A minibinder on the surface of a DUF433 protein

The surface covered in this study belongs to a bacterial DUF433 domain-containing protein. At one end, loops present a cysteine, a histidine and basic side chains. A partly hydrophobic patch lies in the middle, and the other end is rich in aspartate and glutamate. An 89-residue minibinder lays its C-terminal helix across these regions.

The target sequence is: MREQFLNRISVDRNICHGKPHIRGTRITVQQVLDLLADEASQEEIIGEDFPDLVPEDIRACIAFANQYTKSQGIA

The starting binder is: SAEDELVDMLLEAMERNWPSPRAVVDWIVDRRDSGKFSEIINDPRLVSRVKEKLIEKLEEIRGEELDEDEKRDLDFLVRMVVRKMRRRQ

Backbone model:
Amino acid sequence: MREQFLNRISVDRNICHGKPHIRGTRITVQQVLDLLADEASQEEIIGEDFPDLVPEDIRACIAFANQYTKSQGIA
Amino acid sequence: SAEDELVDMLLEAMERNWPSPRAVVDWIVDRRDSGKFSEIINDPRLVSRVKEKLIEKLEEIRGEELDEDEKRDLDFLVRMVVRKMRRRQ
């Protein structure tokens, strides 16, 4: 399930200065995570901040971060 | 003006905490006077003017224009500050 969301995340040095972002947008994974950490609900993120997103985009940001921490946590 | 004061606080918070938007937000919210910015944060037109002034000051400091991704980052920062201040009202 988590792997199927990772195709929604892109890295391109010409977009968002190379930061991971939601494919087809200039919305970074970090921006979504910052909103979630600041207690924004999925409904608030889509309804107030980033109306072009769908719930799968938000889950993809979480899956990307979770995969990243597993890679870093092995050391 | 209250708008100019908020812009100055954003610039100071950025000097200390950039490029972490969350650290900037946390720093500025901990230091604001109660209620001073309530009219600004509840009026989208005044919020937009704060963002425009912040961009102008940063371009003046750098001596060159910000690119569109940098402007989006500042827009996001201002929106997070406003969101956090509204929650503390």

All structures and binding effects here are computed, and none has been tested by experiment. Each variant is made from the best design so far, the incumbent, and compared with it. Every swap is in the binder.

The first variant puts arginine in place of Lys84, which forms a salt bridge from the C-terminal helix to the target's Asp38. It is predicted to bind better and becomes the incumbent. Arg84 keeps the bridge, while the binder's Arg87 gains bridges to the target's Asp38 and Glu39. Arginine's broad guanidinium group may suit these clustered carboxylates better than lysine's amine.

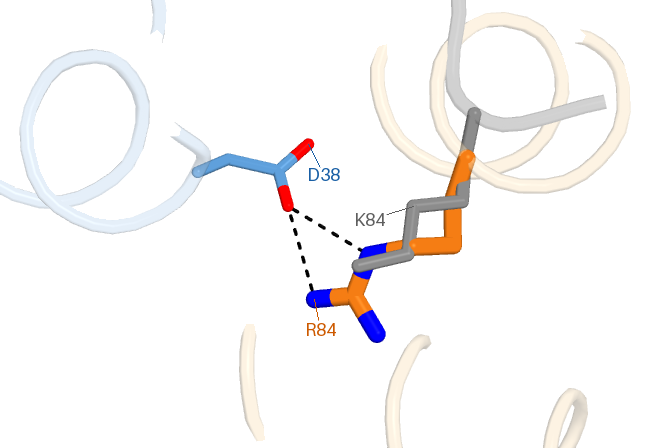
Arginine in place of Lys84 beside Asp38, with the old side chain gray, the new one orange and the target's residues blue. The close-ups each come from a single predicted structure, whose polar contacts are dashed; the description keeps to bonds found in a majority of the models.

The next has tyrosine in place of Met80, which rests against the target's Asp34 and Asp38, and asparagine in place of Arg84, a partner of Asp38. Predicted binding is worse, and the model finds no reliable placement for the binder. The stiff ring, the lost charge or both could be responsible.

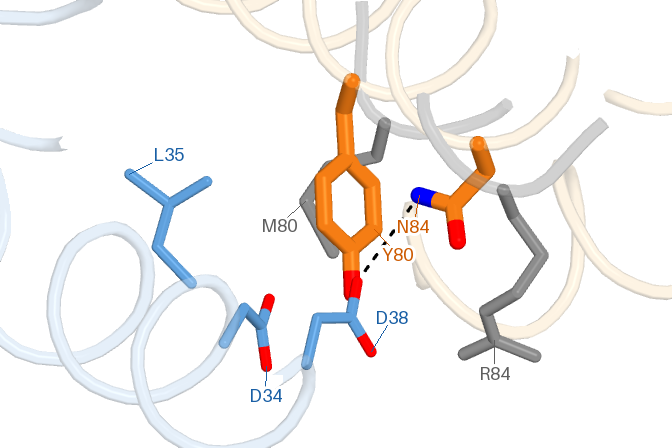
Tyrosine at 80 and asparagine at 84, with target Asp34, Leu35 and Asp38.

Asparagine in place of Met80 is then paired with tyrosine in place of Arg83, which bridges to the target's Asp38 and Glu44 and leans on its Ala40. This variant is predicted to bind far worse, with its position uncertain. It gives up both a nonpolar contact and a positive charge, and their costs cannot be separated.

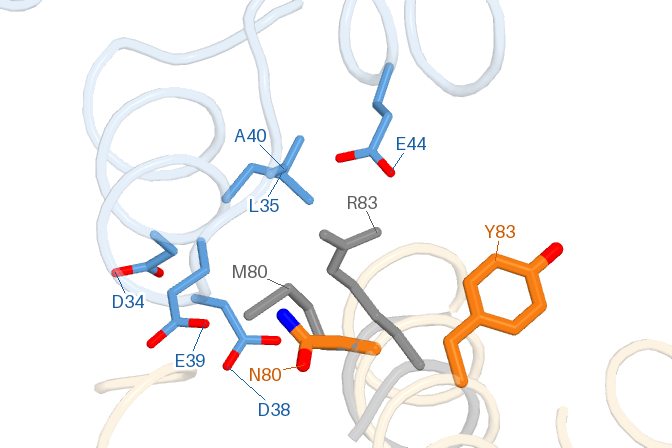
Tyrosine at 83 and asparagine at 80, overlaid on the incumbent's pose near target Asp34, Asp38 and Glu44.

Another variant has aspartate in place of Arg83 and lysine in place of Arg87. Both arginines bridge to the target's Asp38, and Arg87 also hydrogen-bonds to its backbone. The prediction is far worse binding, without a dependable pose. Lysine preserves its charge, so repulsion between Asp83 and the target's acids is the likelier cause.

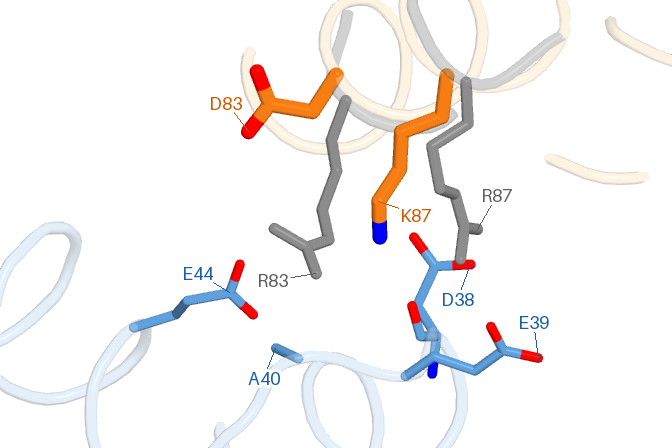
Aspartate at 83 and lysine at 87, overlaid on the incumbent's pose near target Asp38, Glu39 and Glu44.

At the helix's other end, methionine goes in place of Asp69, which hydrogen-bonds to the backbone of the target's Cys16 and bridges to its Arg26. The variant is predicted to bind far worse and has no settled placement. Methionine can replace neither interaction, which suggests that the carboxylate anchors this end.

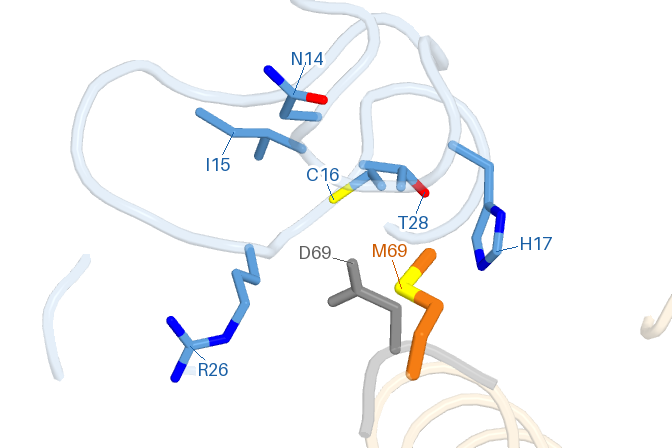
Methionine in place of Asp69, with target Cys16, His17 and Arg26.

Away from that helix come valine in place of Pro21, which grazes the target's Asp34 from the second helix, and arginine in place of Glu65, a loop residue with no lasting target contact. The pair is predicted to bind better, and both swaps are carried forward. Val21 still only grazes Asp34, Arg65 finds no steady partner, and the binder's Arg22 loses its packing against the target's Ala37. These contacts do not explain the gain.

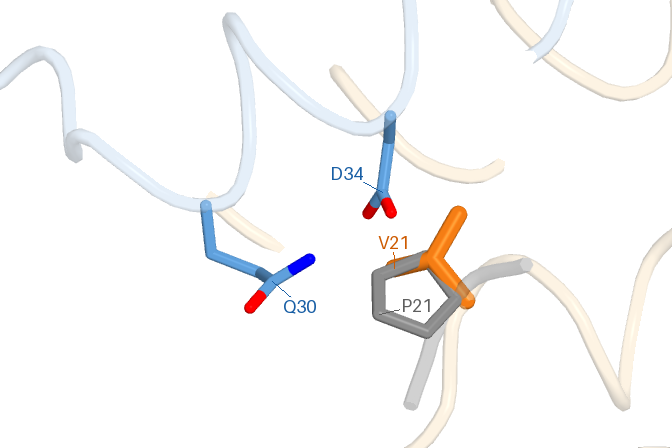
Valine in place of Pro21, with target Gln30 and Asp34.

Proline in place of Asp67, a loop residue hydrogen-bonded to the target's His17, comes with tyrosine in place of Arg87, which holds the target's Asp38. Binding is predicted to be far worse, and the binder cannot be placed with confidence. Weakened polar contacts at both ends of the interface may account for this.

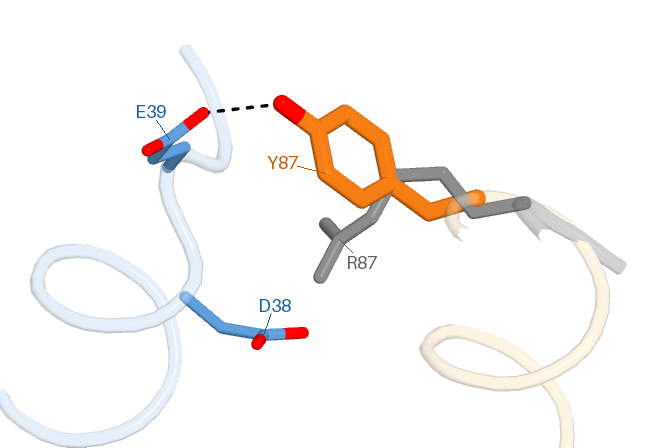
Tyrosine in place of Arg87, with target Asp38 and Glu39.

Tyrosine is next tried in place of both Asp67, the partner of the target's His17, and Arg83, the partner of its Asp38 and Glu44. This variant is predicted to bind far worse, with no trustworthy pose. Neutral rings probably substitute poorly for charged groups here, though either swap could dominate.

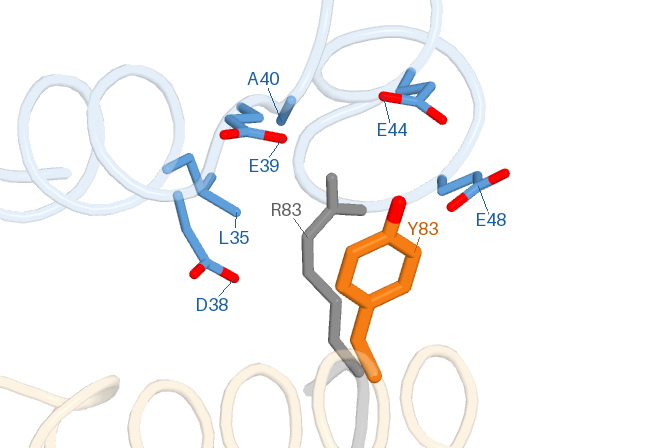
Tyrosine in place of Arg83, overlaid on the incumbent's pose near target Asp38, Ala40 and Glu44.

In the middle of the helix, alanine goes in place of Phe76, which nestles among the target's Gln31, Asp34, Leu35 and Phe50. Glutamate goes in place of Met80, which touches the target's Asp34, Leu35 and Asp38. Far worse binding is predicted, and the arrangement is unresolved. Alanine presumably leaves the patch unfilled, while glutamate brings negative charge toward the aspartates.

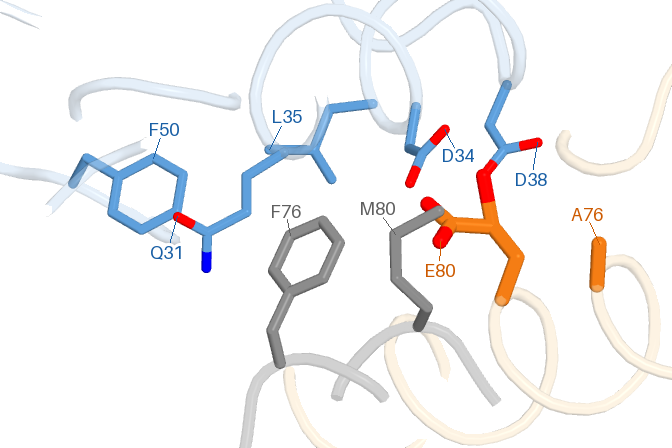
Alanine at 76 and glutamate at 80, with target Gln31, Asp34, Leu35, Asp38 and Phe50.

Asparagine in place of Asp67, hydrogen-bonded to the target's His17, accompanies glutamate in place of Arg79, bridged to the target's Asp49. The variant is predicted to bind far worse. Asn67 merely brushes His17, and Glu79 has no steady contact. The binder's Asp69 and Glu70 also lose their packing against the target's Cys16 and His17, respectively. A loosened hold on that loop and repulsion from Asp49 may both contribute.

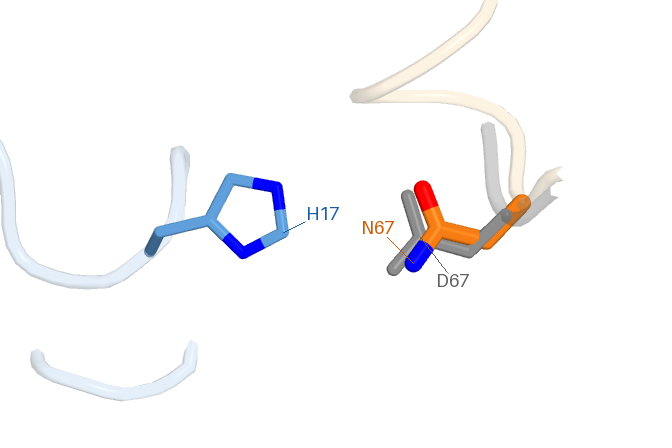
Asparagine in place of Asp67, with target His17.

The following variant has tyrosine in place of Arg22, which skims the target's Ala37, and valine in place of Arg87, bonded to the target's Asp38. Its predicted binding is far worse. Tyr22 settles against Ala37, but Val87 makes no lasting contact. Losing the salt bridge and backbone hydrogen bond plausibly outweighs the added packing.

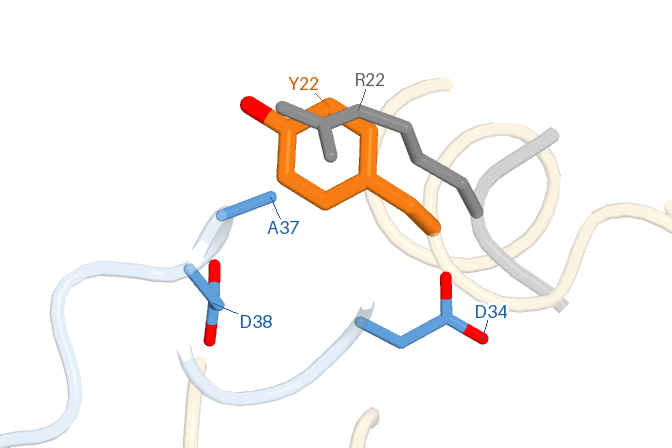
Tyrosine in place of Arg22, with target Asp34, Ala37 and Asp38.

Alanine in place of Asp73, which bridges to the target's Lys19 and hydrogen-bonds to its Gln31, is combined with glutamate in place of Arg84, the partner of its Asp38. The result is predicted to bind far worse, in no well-defined pose. One charge pair is removed and another probably turns repulsive.

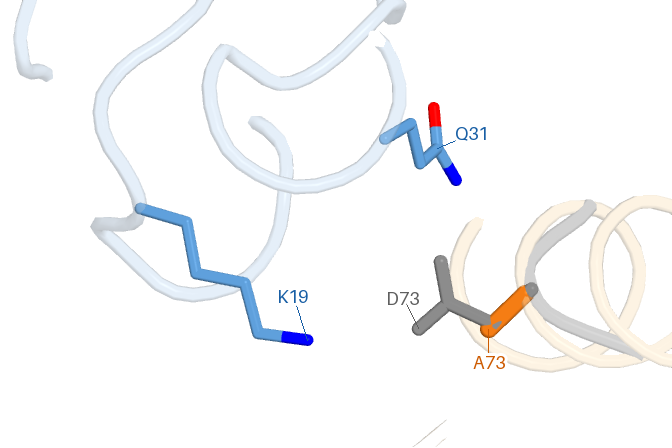
Alanine in place of Asp73, overlaid on the incumbent's pose near target Lys19 and Gln31.

Tyrosine in place of Val21, at the fringe of the target's Asp34, comes with serine in place of Arg83, bridged to its Asp38 and Glu44. The model predicts far worse binding and leaves the placement in doubt. Serine lacks arginine's reach and charge, a likely cost, though the bulky tyrosine may add to it.

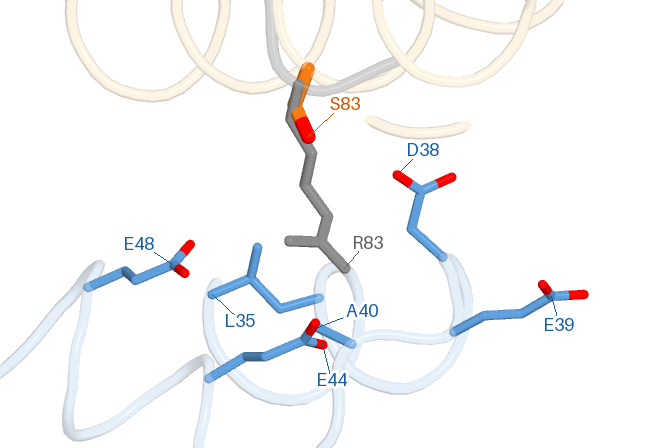
Serine in place of Arg83, with target Asp38, Ala40 and Glu44.

Histidine alone is then put in place of Phe76, the ring among the target's Gln31, Asp34, Leu35 and Phe50. It is predicted to bind worse. His76 keeps contact with Gln31 and hydrogen-bonds to Asp34, but loses Leu35 and Phe50. The new bond apparently cannot repay the lost hydrophobic contact.

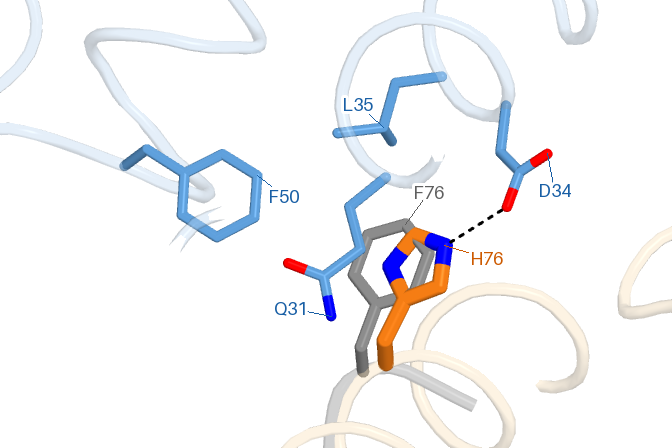
Histidine in place of Phe76, with target Gln31, Asp34, Leu35 and Phe50.

Asparagine in place of Ser20, a loop residue without steady target contact, joins leucine in place of Arg22, which skims the target's Ala37. This variant is predicted to bind better and takes over as incumbent. Asn20 also lacks a steady partner, but Leu22 lies against the target's Asp34 and Asp38, and the binder's Arg83 gains a hydrogen bond to the backbone of the target's Glu39. Leucine may extend the packed surface, although the swaps are not tested apart.

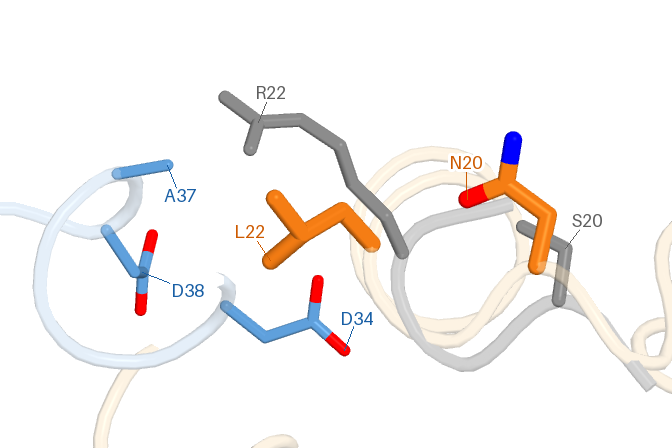
Leucine at 22 and asparagine at 20, with target Asp34, Ala37 and Asp38.

Lysine now goes by itself in place of Arg87, which bonds to the side chain and backbone of the target's Asp38. Predicted binding is about the same, so the incumbent stays. Lys87 keeps the backbone bond and shifts its salt bridge to the target's Glu39. Either long cation seems adequate, which points toward Asp83 as the trouble in their earlier pairing.

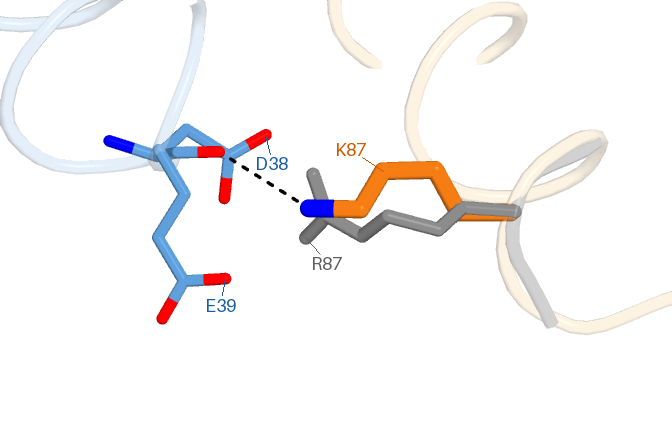
Lysine in place of Arg87, with target Asp38 and Glu39.

Glutamate in place of Asp73, the partner of the target's Lys19 and Gln31, is paired with methionine in place of Arg79, the partner of its Asp49. The variant is predicted to bind about as well and is not kept. Glu73 retains the Lys19 bridge but loses the Gln31 bond, and Met79 rests against Asp49. The binder's Arg83 gives up its backbone bonds and gains a bridge to Asp49, perhaps compensating for Arg79.

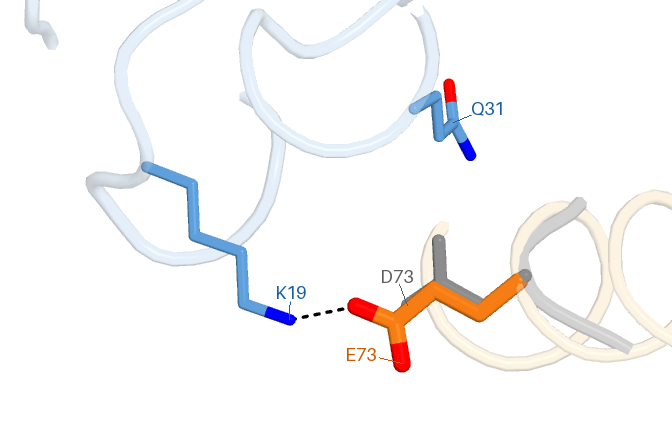
Glutamate in place of Asp73, with target Lys19 and Gln31.

Methionine in place of Arg79, bridged to the target's Asp49, also appears with valine in place of Arg32, a loop residue with no steady target contact. Predicted binding is essentially unchanged, and the incumbent stands. Val32 finds no partner, and Met79 again lies against Asp49. The binder's Arg83 trades its bonds to the target's Asp38 and Glu39 for contact with its Leu35. Packing may offset the lost polar interactions.

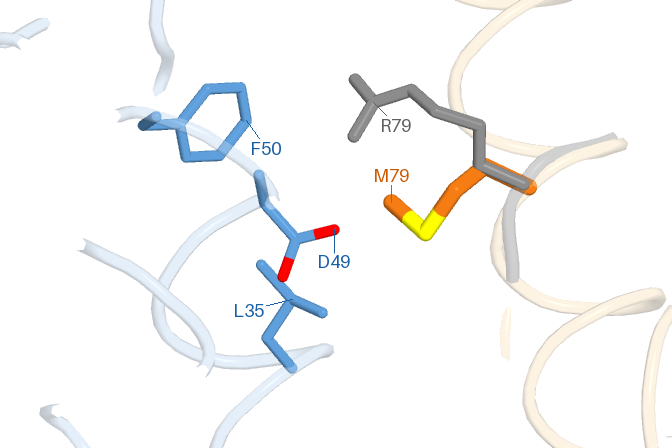
Methionine in place of Arg79, with target Leu35, Asp49 and Phe50.

The best design overall carries Asn20, Val21, Leu22, Arg65 and Arg84. It is predicted to bind far better than the starting binder, with a confidently modeled interface.

Its sequence is: SAEDELVDMLLEAMERNWPNVLAVVDWIVDRRDSGKFSEIINDPRLVSRVKEKLIEKLEEIRGERLDEDEKRDLDFLVRMVVRRMRRRQ

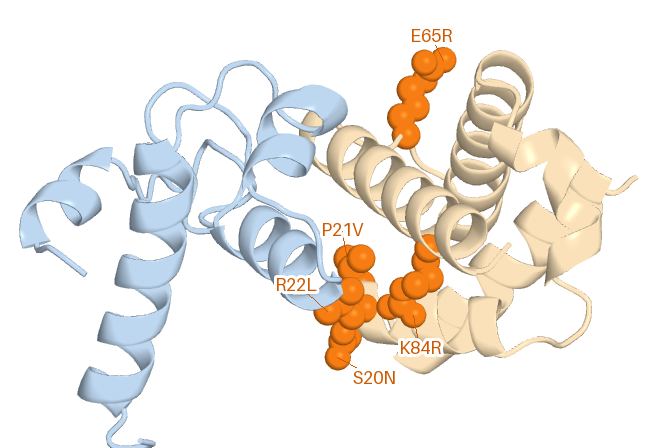
The final complex, with the target pale blue, the binder pale orange and side chains that differ from the start as orange spheres.

For this target, the predictions favor a helix that is acidic at one end, hydrophobic in the middle and basic at the other. The binder's Asp69 should meet the target's Cys16 and Arg26, supported by Asp67 at the target's His17 and an acid at position 73 facing its Lys19. The middle favors phenylalanine at binder position 76, against the target's Leu35 and Phe50, with Met80 and probably Leu22 alongside. The target's Asp38, Glu39 and Glu44 call for arginine at binder positions 83 and 84, and arginine or lysine at 87. Position 79 appears to accept arginine or methionine.

The predictions disfavor removing the carboxylate at 69, making the ring at 76 polar, placing acids opposite the target's acidic end, and using neutral residues at 83, 84 or 87. The first two warnings rest on single swaps, while the others come from paired swaps and are less certain.